# Side-chain swaps in an antibody Fv against a Shewanella SpoIIAA family protein

Target sequence: MITLTPQGNTLSVAGRLDAAVVKQLWPEVATLVPADTSCLDLRQLSYSDSAGVAFLLELWQRAHSRGQSITLMSPSPQLGKLIALYDLEAFFVEEA

Starting Fv, with the heavy chain (HC) and light chain (LC) each numbered sequentially: VH: QITLKESGPTLVKPTQTLTLTCTFSGFSLSNRYIQFSWIRQPPGKALEWLASILLKYLKNYNPSLKSRLTVTKDTSKNQVVLTMTNMDPVDTATYYCARIENMTFDYWGQGTLVTVSS VL: DIQMTQSPSSLSTSVGDRVTITCRASQDISSYLAWYQQKPGKAPKLLIYDASSLQSGVASRFSGSGSGTDFTFTISSLQPEDVATYFCQQYYDDPFTFGQGTKLEIK

Co-folded model of the target and the binder:
């Protein structure tokens, strides 16, 4: 299960993002990120599989294509392992 | 401002289908990501999460009860509806409607006690 | 399913006392844990999220700590209005599961 919480220019993504959740969210993929969002906060995303990571990148790419700059921020330790495994560090901002 | 209220029958016979309605208000209409959950509490026992709904099609069910549960949302009526089939005396509980945000339940209805007995 | 076990199941203590309640998860849940207060005949109220973060509008005498499998909820100085049952909730994995509760009473 996943929750989405907008607050200011941030959309917090919490829960577990797997292939089943991605399939259910796909009809909304073009509009899931609000137009005033500049950050997806991933701190509370406790689990993702490869489909979940691909979905986050799809959201990023669609926002970028419409001229909206967004940052994928603060991946959880589990997500961080997946990011490192697939060499995707360039897409994510870690809180140092 | 934010309110959630459960309504439905308080007494159900075994094998019958329970239908509960949660009426909500006070949420910003621009926040289409408001997600609602149904949670029950048998007398003197732990809370049990039943189902959640985000938008009209993103639904999650407790796997142990999934075959008996249906959740729907009607935003034009400000309602979330839970249907639970084949009720049994062990399903006697207070049923709550709640908002889930960041995976926690921050607003709750007052609950409605549903008794299942012959 | 992740089992949440609370200790003690009930507790009777005096106004002004420090209260400690523990919650143990059947597996590592990192810090994805919340604490709730439920007064008799009322719905639960969220007090703490992320194991230690205080929910807005909640009194500072309430606190939480822990990570992994062992978590602690503390009331630094018990007040009369704190008579309630207290529950933990894990949100690491589906389905969400709750502790059985700790009933807190005043002597």
């Amino acid at each position: 299960m996943i929750t989405l919480t907008p607050q200011g220019n941030t959309l917090s993504v919490a829960g577990r993002l797997d292939a089943a959740v991605v399939k259910q969210l796909w009809p909304e993929v073009a509009t899931l990120v609000p137009a005033d969002t500049s950050c997806l906060d991933l701190r509370q995303l406790s689990y993702s599989d490869s489909a979940g990571v691909a979905f986050l990148l799809e959201l990023w790419q669609r926002a970028h294509s419409r001229g909206q700059s967004i940052t994928l921020m603060s991946p959880s330790p589990q997500l961080g392992k997946l990011i490192a495994l697939y060499d995707l560090e360039a897409f994510f901002v870690e809180e140092a | 401002q934010i309110t959630l209220k459960e309504s439905g029958p308080t007494l159900v016979k075994p094998t019958q289908t329970l239908t509960l309605t949660c009426t909500f208000s006070g949420f910003s209409l621009s926040n289409r990501y408001i997600q609602f959950s149904w949670i029950r509490q048998p007398p003197g026992k732990a809370l049990e999460w039943l189902a959640s709904i985000l938008l009209k099609y993103l639904k999650n069910y407790n796997p142990s009860l999934k075959s008996r549960l249906t959740v729907t949302k009607d935003t034009s009526k400000n309602q979330v509806v839970l249907t639970m089939t084949n009720m049994d005396p062990v399903d006697t509980a207070t049923y709550y409607c709640a908002r889930i945000e960041n995976m926690t339940f921050d607003y709750w209805g007052q609950g409605t006690l549903v008794t299942v007995s012959s | 399913d992740i089992q949440m076990t609370q200790s003690p199941s009930s507790l009777s203590t005096s106004v002004g006392d420090r209260v400690t309640i523990t919650c143990r998860a059947s597996q590592d849940i990192s810090s994805y844990l919340a604490w709730y207060q439920q007064k008799p005949g009322k719905a639960p109220k969220l007090l703490i999220y992320d194991a230690s973060s205080l929910q807005s509008g909640v009194a500072s005498r309430f606190s939480g700590s822990g990570s992994g499998t062992d978590f602690t909820f503390t009331i630094s100085s018990l007040q009369p209005e704190d008579v309630a049952t207290y529950f933990c909730q894990q949100y690491y994995d589906d389905p969400f599961t709750f502790g059985q509760g700790t009933k807190l009473e005043i002597k």

All structures and binding changes here were computed, not measured, and reflect how a predictive model scored each variant's interface.

1. The first mutant carried LC F96W, and computed binding fell sharply below that of the start. LC Phe96, in CDR-L3, had rested against target Met1, but with tryptophan there the Fv could not be placed reliably on the target. The larger ring probably crowded the space around Met1. The starting Fv remained the working design.

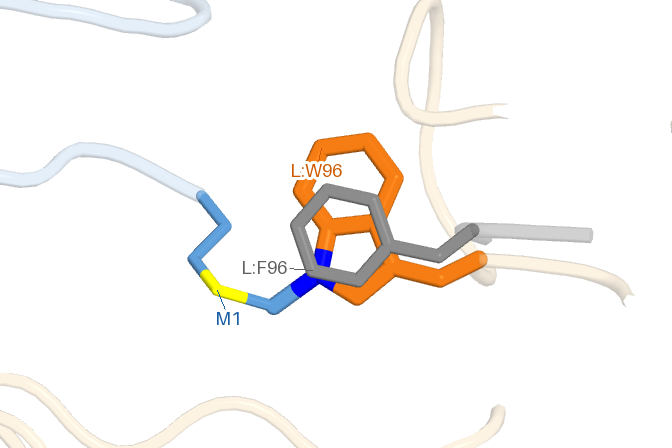
LC F96W beside target Met1, with the old side chain in gray, the new one in orange and the target in blue. In every panel, a dashed line is a polar contact in that particular model; the text goes by what most predictions agree on, which may be fewer bonds.

2. LC Y92F left the modelled interaction about as strong as before. The backbone of LC Tyr92, in CDR-L3, had hydrogen-bonded to target Arg16 and Ser46, and the residue also lay against Ser46. Phenylalanine kept only the bond to Arg16, which suggested that the hydroxyl and the Ser46 contacts added little here. The swap was not kept.

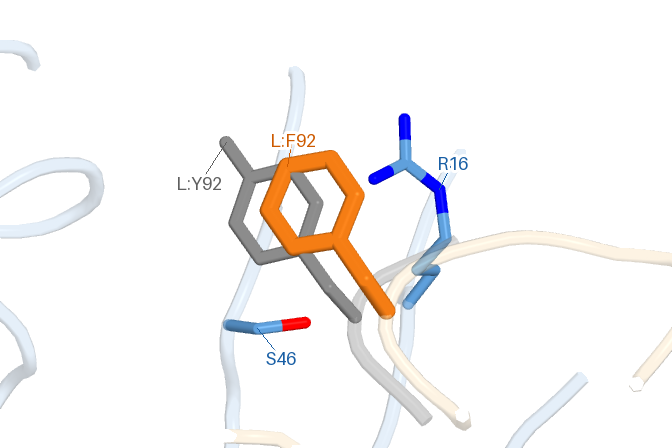
LC Y92F with target Arg16 and Ser46.

3. With HC Y57H, computed binding went up. HC Tyr57, in CDR-H2, had leaned on Pro27 and Glu28 in a target helix and hydrogen-bonded to Glu28. Histidine only grazed these residues and target Gln24. A smaller ring may have fitted more easily beside the helix, but the thinner contacts did not themselves explain the gain. This mutant became the working design.

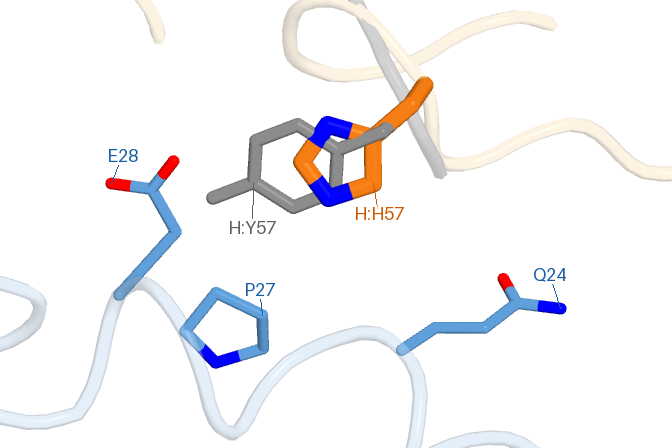
HC Y57H with target Gln24, Pro27 and Glu28.

4. HC N102R was level with the working design by the score. HC Asn102, in CDR-H3, had hydrogen-bonded to target Ser12 and, through its own backbone, to Thr3. Arginine preserved those bonds, lay along target Thr5 and reached Gln7 with another hydrogen bond. The cost of ordering a long, flexible side chain may have cancelled the added contacts. Asparagine stayed.

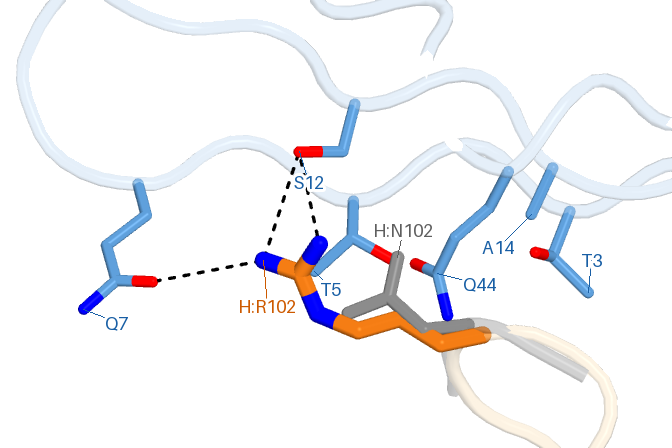
HC N102R among target Thr3, Thr5, Gln7 and Ser12.

5. HC Y33R made the modelled interaction far weaker. HC Tyr33, in CDR-H1, had nestled among target Leu4, Pro6 and Pro34 while hydrogen-bonding to the backbone of Leu32. The arginine mutant gave no dependable binding geometry and was dropped. This nonpolar patch probably suited an aromatic ring with a polar tip much better than a charged group that would have to shed water.

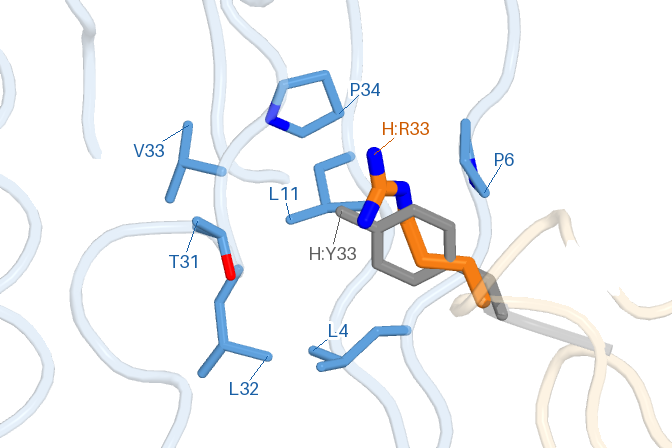
HC Y33R among target Leu4, Pro6, Leu32 and Pro34.

6. The combination HC L54F+I100W+M103N was far inferior by the score. HC Leu54, in CDR-H2, had only brushed target Ile2 and Leu4. In CDR-H3, HC Ile100 had touched target Met1 and Thr3, while HC Met103 spread across Met1, Ile2, Thr3, Ala14 and Gly15. The mutant's placement was too uncertain to read contacts from. Added bulk or the loss of methionine's nonpolar reach could have been responsible, and none of the swaps was kept.

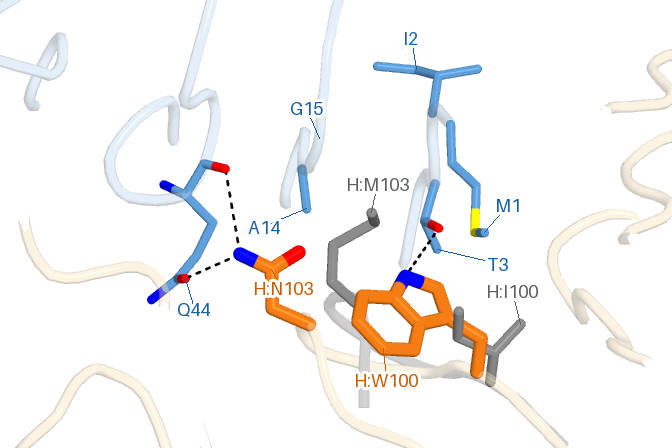
HC I100W+M103N with target Met1, Ile2, Thr3, Ala14 and Gly15.

7. After LC D94L, computed binding went down steeply. LC Asp94, in CDR-L3, had hydrogen-bonded to the backbone of target Met1, which a leucine side chain cannot do. Losing this polar partner for the start of the target chain was a plausible cause, although no trustworthy complex emerged to show it. Aspartate was retained.

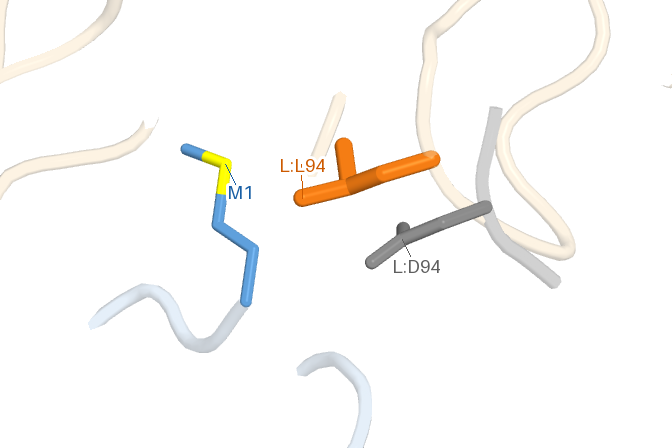
LC D94L beside target Met1.

8. LC F96L strengthened the modelled interaction. Leucine sat against target Met1 just as phenylalanine had, so the partner was unchanged. Taken with the tryptophan mutant, this suggested a preference in size: a smaller, branched nonpolar side chain might touch the methionine without crowding it. The swap joined HC Y57H in the working design.

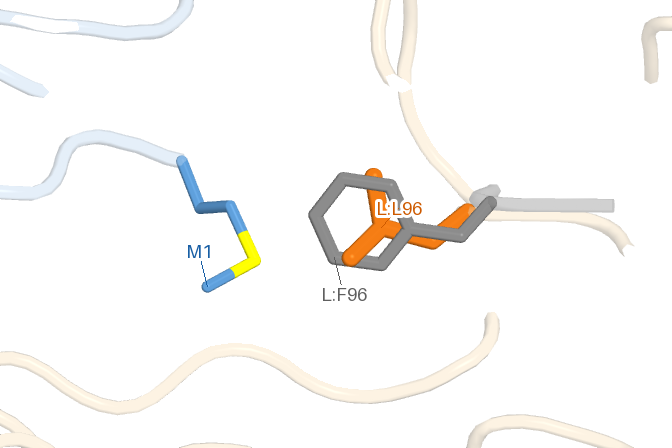
LC F96L beside target Met1.

9. HC N60D with LC Y92D+D94S sent computed binding far down. In CDR-H2, HC Asp60 kept asparagine's contact with target Met1 and added a hydrogen bond to its backbone. LC Ser94, however, lost aspartate's hold on Met1. LC Asp92 retained the backbone bond to target Ser46 but gave up the packing there and the bond to Arg16. The CDR-L3 losses may have outweighed the new bond, though no swap could be singled out. All were discarded.

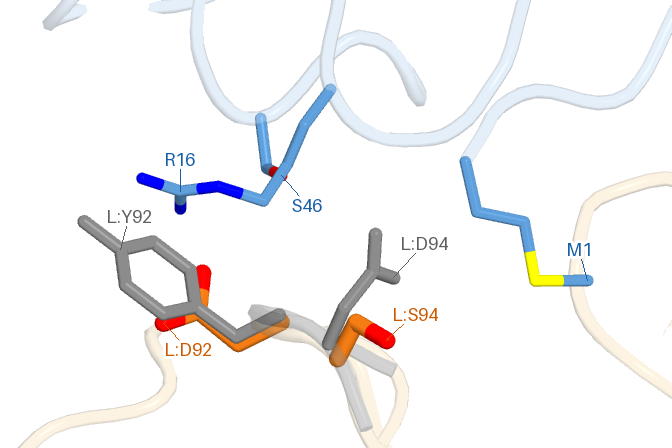
LC Y92D+D94S with target Met1, Arg16 and Ser46.

10. The modelled interaction under HC H57Y+E101S and LC Y32N got weaker. The restored HC Tyr57 rested on target Glu28, and HC Ser101, in CDR-H3, replaced glutamate's packing against target Thr5 with a hydrogen bond. In CDR-L1, LC Tyr32 had bonded to the backbone of target Arg43 and covered Gln44 and Ser46, whereas the shorter asparagine merely skimmed the latter pair. Both that loss and the reversal of an earlier gain could have contributed. The working design was unchanged.

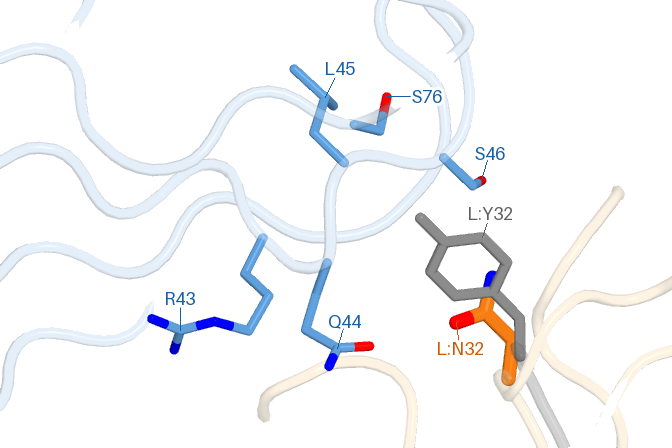
LC Y32N with target Arg43, Gln44 and Ser46.

11. HC Y33I+H57M+K59S proved inferior by the score. HC Ile33 still met target Leu4 and Pro6 but lost tyrosine's contacts with Leu32 and Pro34, including the hydrogen bond. In CDR-H2, HC Met57 found no lasting partner, and HC Ser59 lacked the bond that lysine's backbone had made to target Gln24. Nearby, HC Gln35 shifted its hydrogen bond from the backbone of target Ile2 to that of Leu4. Isoleucine may have been too short to span its patch, but the other swaps clouded that reading. The mutant was set aside.

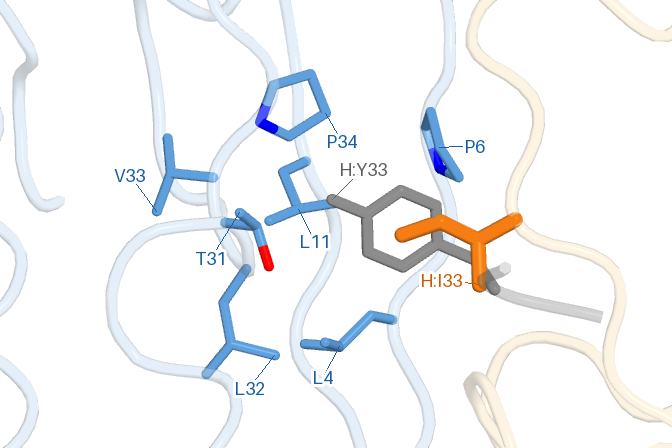
HC Y33I among target Leu4, Pro6, Leu32 and Pro34.

12. With HC F36A+K56E+I100L, computed binding rose. Neither HC position 36, in CDR-H1, nor 56, in CDR-H2, engaged the target consistently before or after, and HC Leu100 touched target Met1 and Thr3 as isoleucine had. The differences lay elsewhere: HC Arg32 settled against target Thr31, HC Tyr33 reached target Leu11, and HC His57 hydrogen-bonded to target Glu28, while HC Ser52 left Met1. A small resettling of the loops seemed likely, with no single swap identifiable as its cause. All three entered the working design.

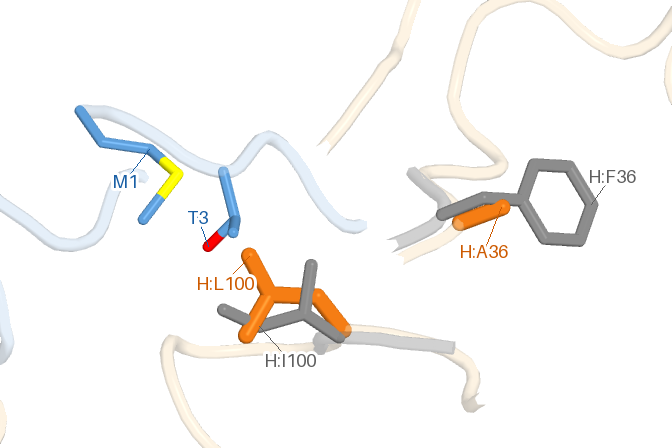
HC F36A+I100L with target Met1 and Thr3.

13. LC Y32F made no appreciable difference to computed binding. Phenylalanine lost the hydrogen bond to the backbone of target Arg43 but still covered Gln44 and Ser46. The ring therefore seemed to matter more than its hydroxyl against this target loop. The working design kept tyrosine.

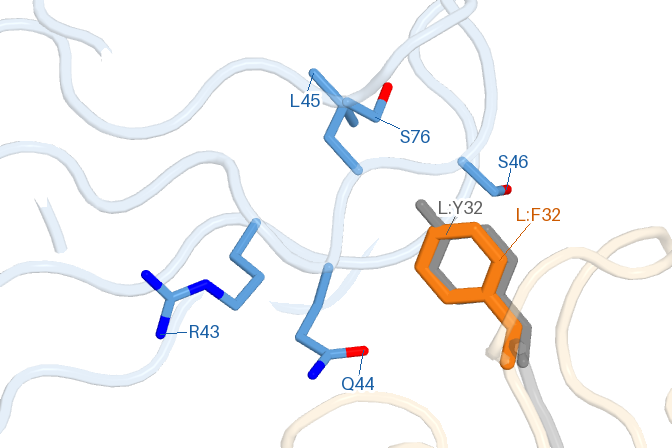
LC Y32F with target Arg43, Gln44 and Ser46.

14. HC L58T+E101R+M103R greatly weakened the modelled interaction. HC Thr58, in CDR-H2, preserved leucine's contacts with target Gln24 and Leu25, and HC Arg101 stayed against target Thr5. HC Arg103 still reached target Thr3, Ala14 and Gly15, but traded packing on Met1 and Ile2 for a hydrogen bond to the Met1 backbone. The bonds from HC His57 to target Glu28 and LC Tyr92 to target Arg16 also disappeared. Placing a charge in methionine's snug site was a likely, though unisolated, cost. The swaps were rejected.

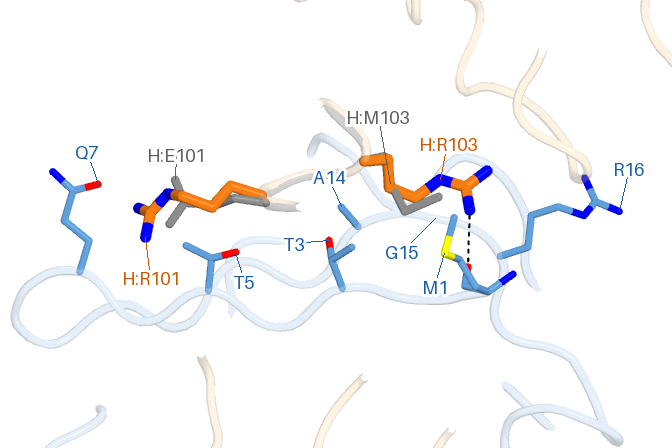
HC E101R+M103R with target Met1, Thr3, Thr5, Ala14 and Gly15.

15. HC K59Q together with LC Y32I+D94L lowered computed binding. HC Gln59 made a backbone hydrogen bond to target Gln24, which lysine by then only grazed. LC Ile32 kept just a faint touch on target Ser46, and LC Leu94 lay against target Met1 without aspartate's hydrogen bond. Elsewhere, HC Arg32 let go of target Thr31, and HC Glu56 came near the like-charged target Glu28. Any of these losses or the repulsion might have hurt, but the contacts did not explain why the drop was milder than for LC D94L alone in an earlier background. Nothing was carried forward.

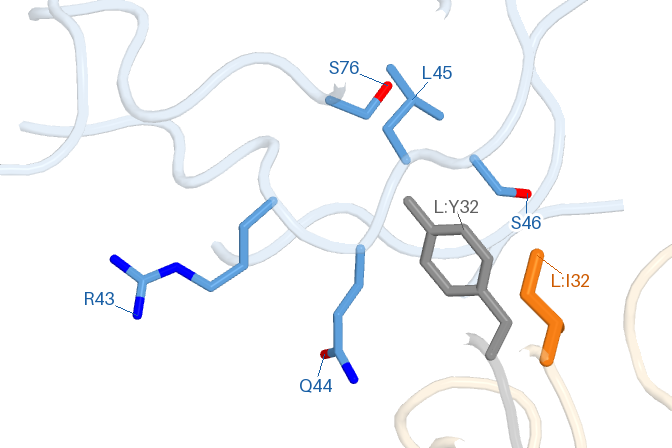
LC Y32I with target Arg43, Gln44 and Ser46.

16. The mutant bearing HC R32Y+N102Y and LC Y91H was inferior by the score. HC Arg32, in CDR-H1, had formed a salt bridge with target Glu28 and hydrogen bonds with Thr31. Tyrosine bonded to Glu28 and touched Leu32, but lost the charge pairing and the hold on Thr31. HC Tyr102 kept the backbone bond to target Thr3 and lay against Thr5 and Ser12, no longer bonding to Ser12. In CDR-L3, LC His91 was as peripheral as tyrosine had been, while LC Tyr92 lost its bond to target Arg16. The missing salt bridge was one plausible cause among several, and the swaps were not adopted.

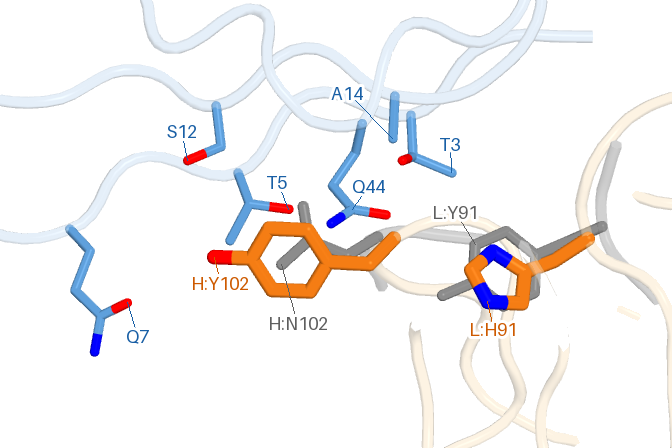
HC N102Y and LC Y91H with target Thr3, Thr5, Ser12 and Gln44.

The best design overall was mutant 12, which carried HC F36A+K56E+Y57H+I100L and LC F96L. It was far superior to the start by the score, and its interface was predicted with confidence.

Final sequence: VH: QITLKESGPTLVKPTQTLTLTCTFSGFSLSNRYIQASWIRQPPGKALEWLASILLEHLKNYNPSLKSRLTVTKDTSKNQVVLTMTNMDPVDTATYYCARLENMTFDYWGQGTLVTVSS VL: DIQMTQSPSSLSTSVGDRVTITCRASQDISSYLAWYQQKPGKAPKLLIYDASSLQSGVASRFSGSGSGTDFTFTISSLQPEDVATYFCQQYYDDPLTFGQGTKLEIK

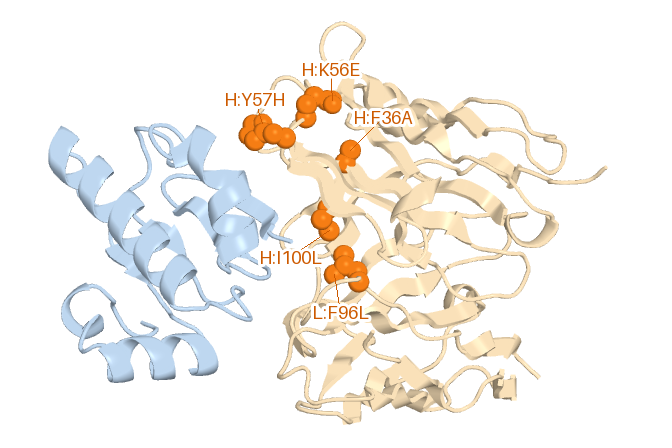
The whole final complex, with the target in pale blue, the Fv in pale orange and the side chains that differ from the start as orange spheres.

The predictions favored a binder that enclosed target Met1 and the strand following it. Moderately sized nonpolar side chains suited LC 96, HC 100 and HC 103, with HC Trp49 and Asn60 completing the site, and leucine outscored both aromatic residues tried at LC 96. Polar groups secured the same stretch: LC Asp94 and HC Gln35 bonded to the target backbone, and the backbone of HC 102, where either asparagine or arginine served, bonded to target Thr3.

Around that center, the predictions favored tyrosine at HC 33 for the target's leucine and proline patch, and histidine over tyrosine at HC 57. Either tyrosine or phenylalanine sufficed at LC 32 and LC 92. The best design also paired HC Arg32 with target Glu28 and LC Asp93 with target Arg16, although neither salt bridge was tested alone.

The clearest swaps to avoid, by the score, were tryptophan at LC 96, arginine at HC 33 and leucine at LC 94. Evidence from combined swaps also argued, less firmly, against a polar or charged residue at HC 103 and against removing the ring at LC 32.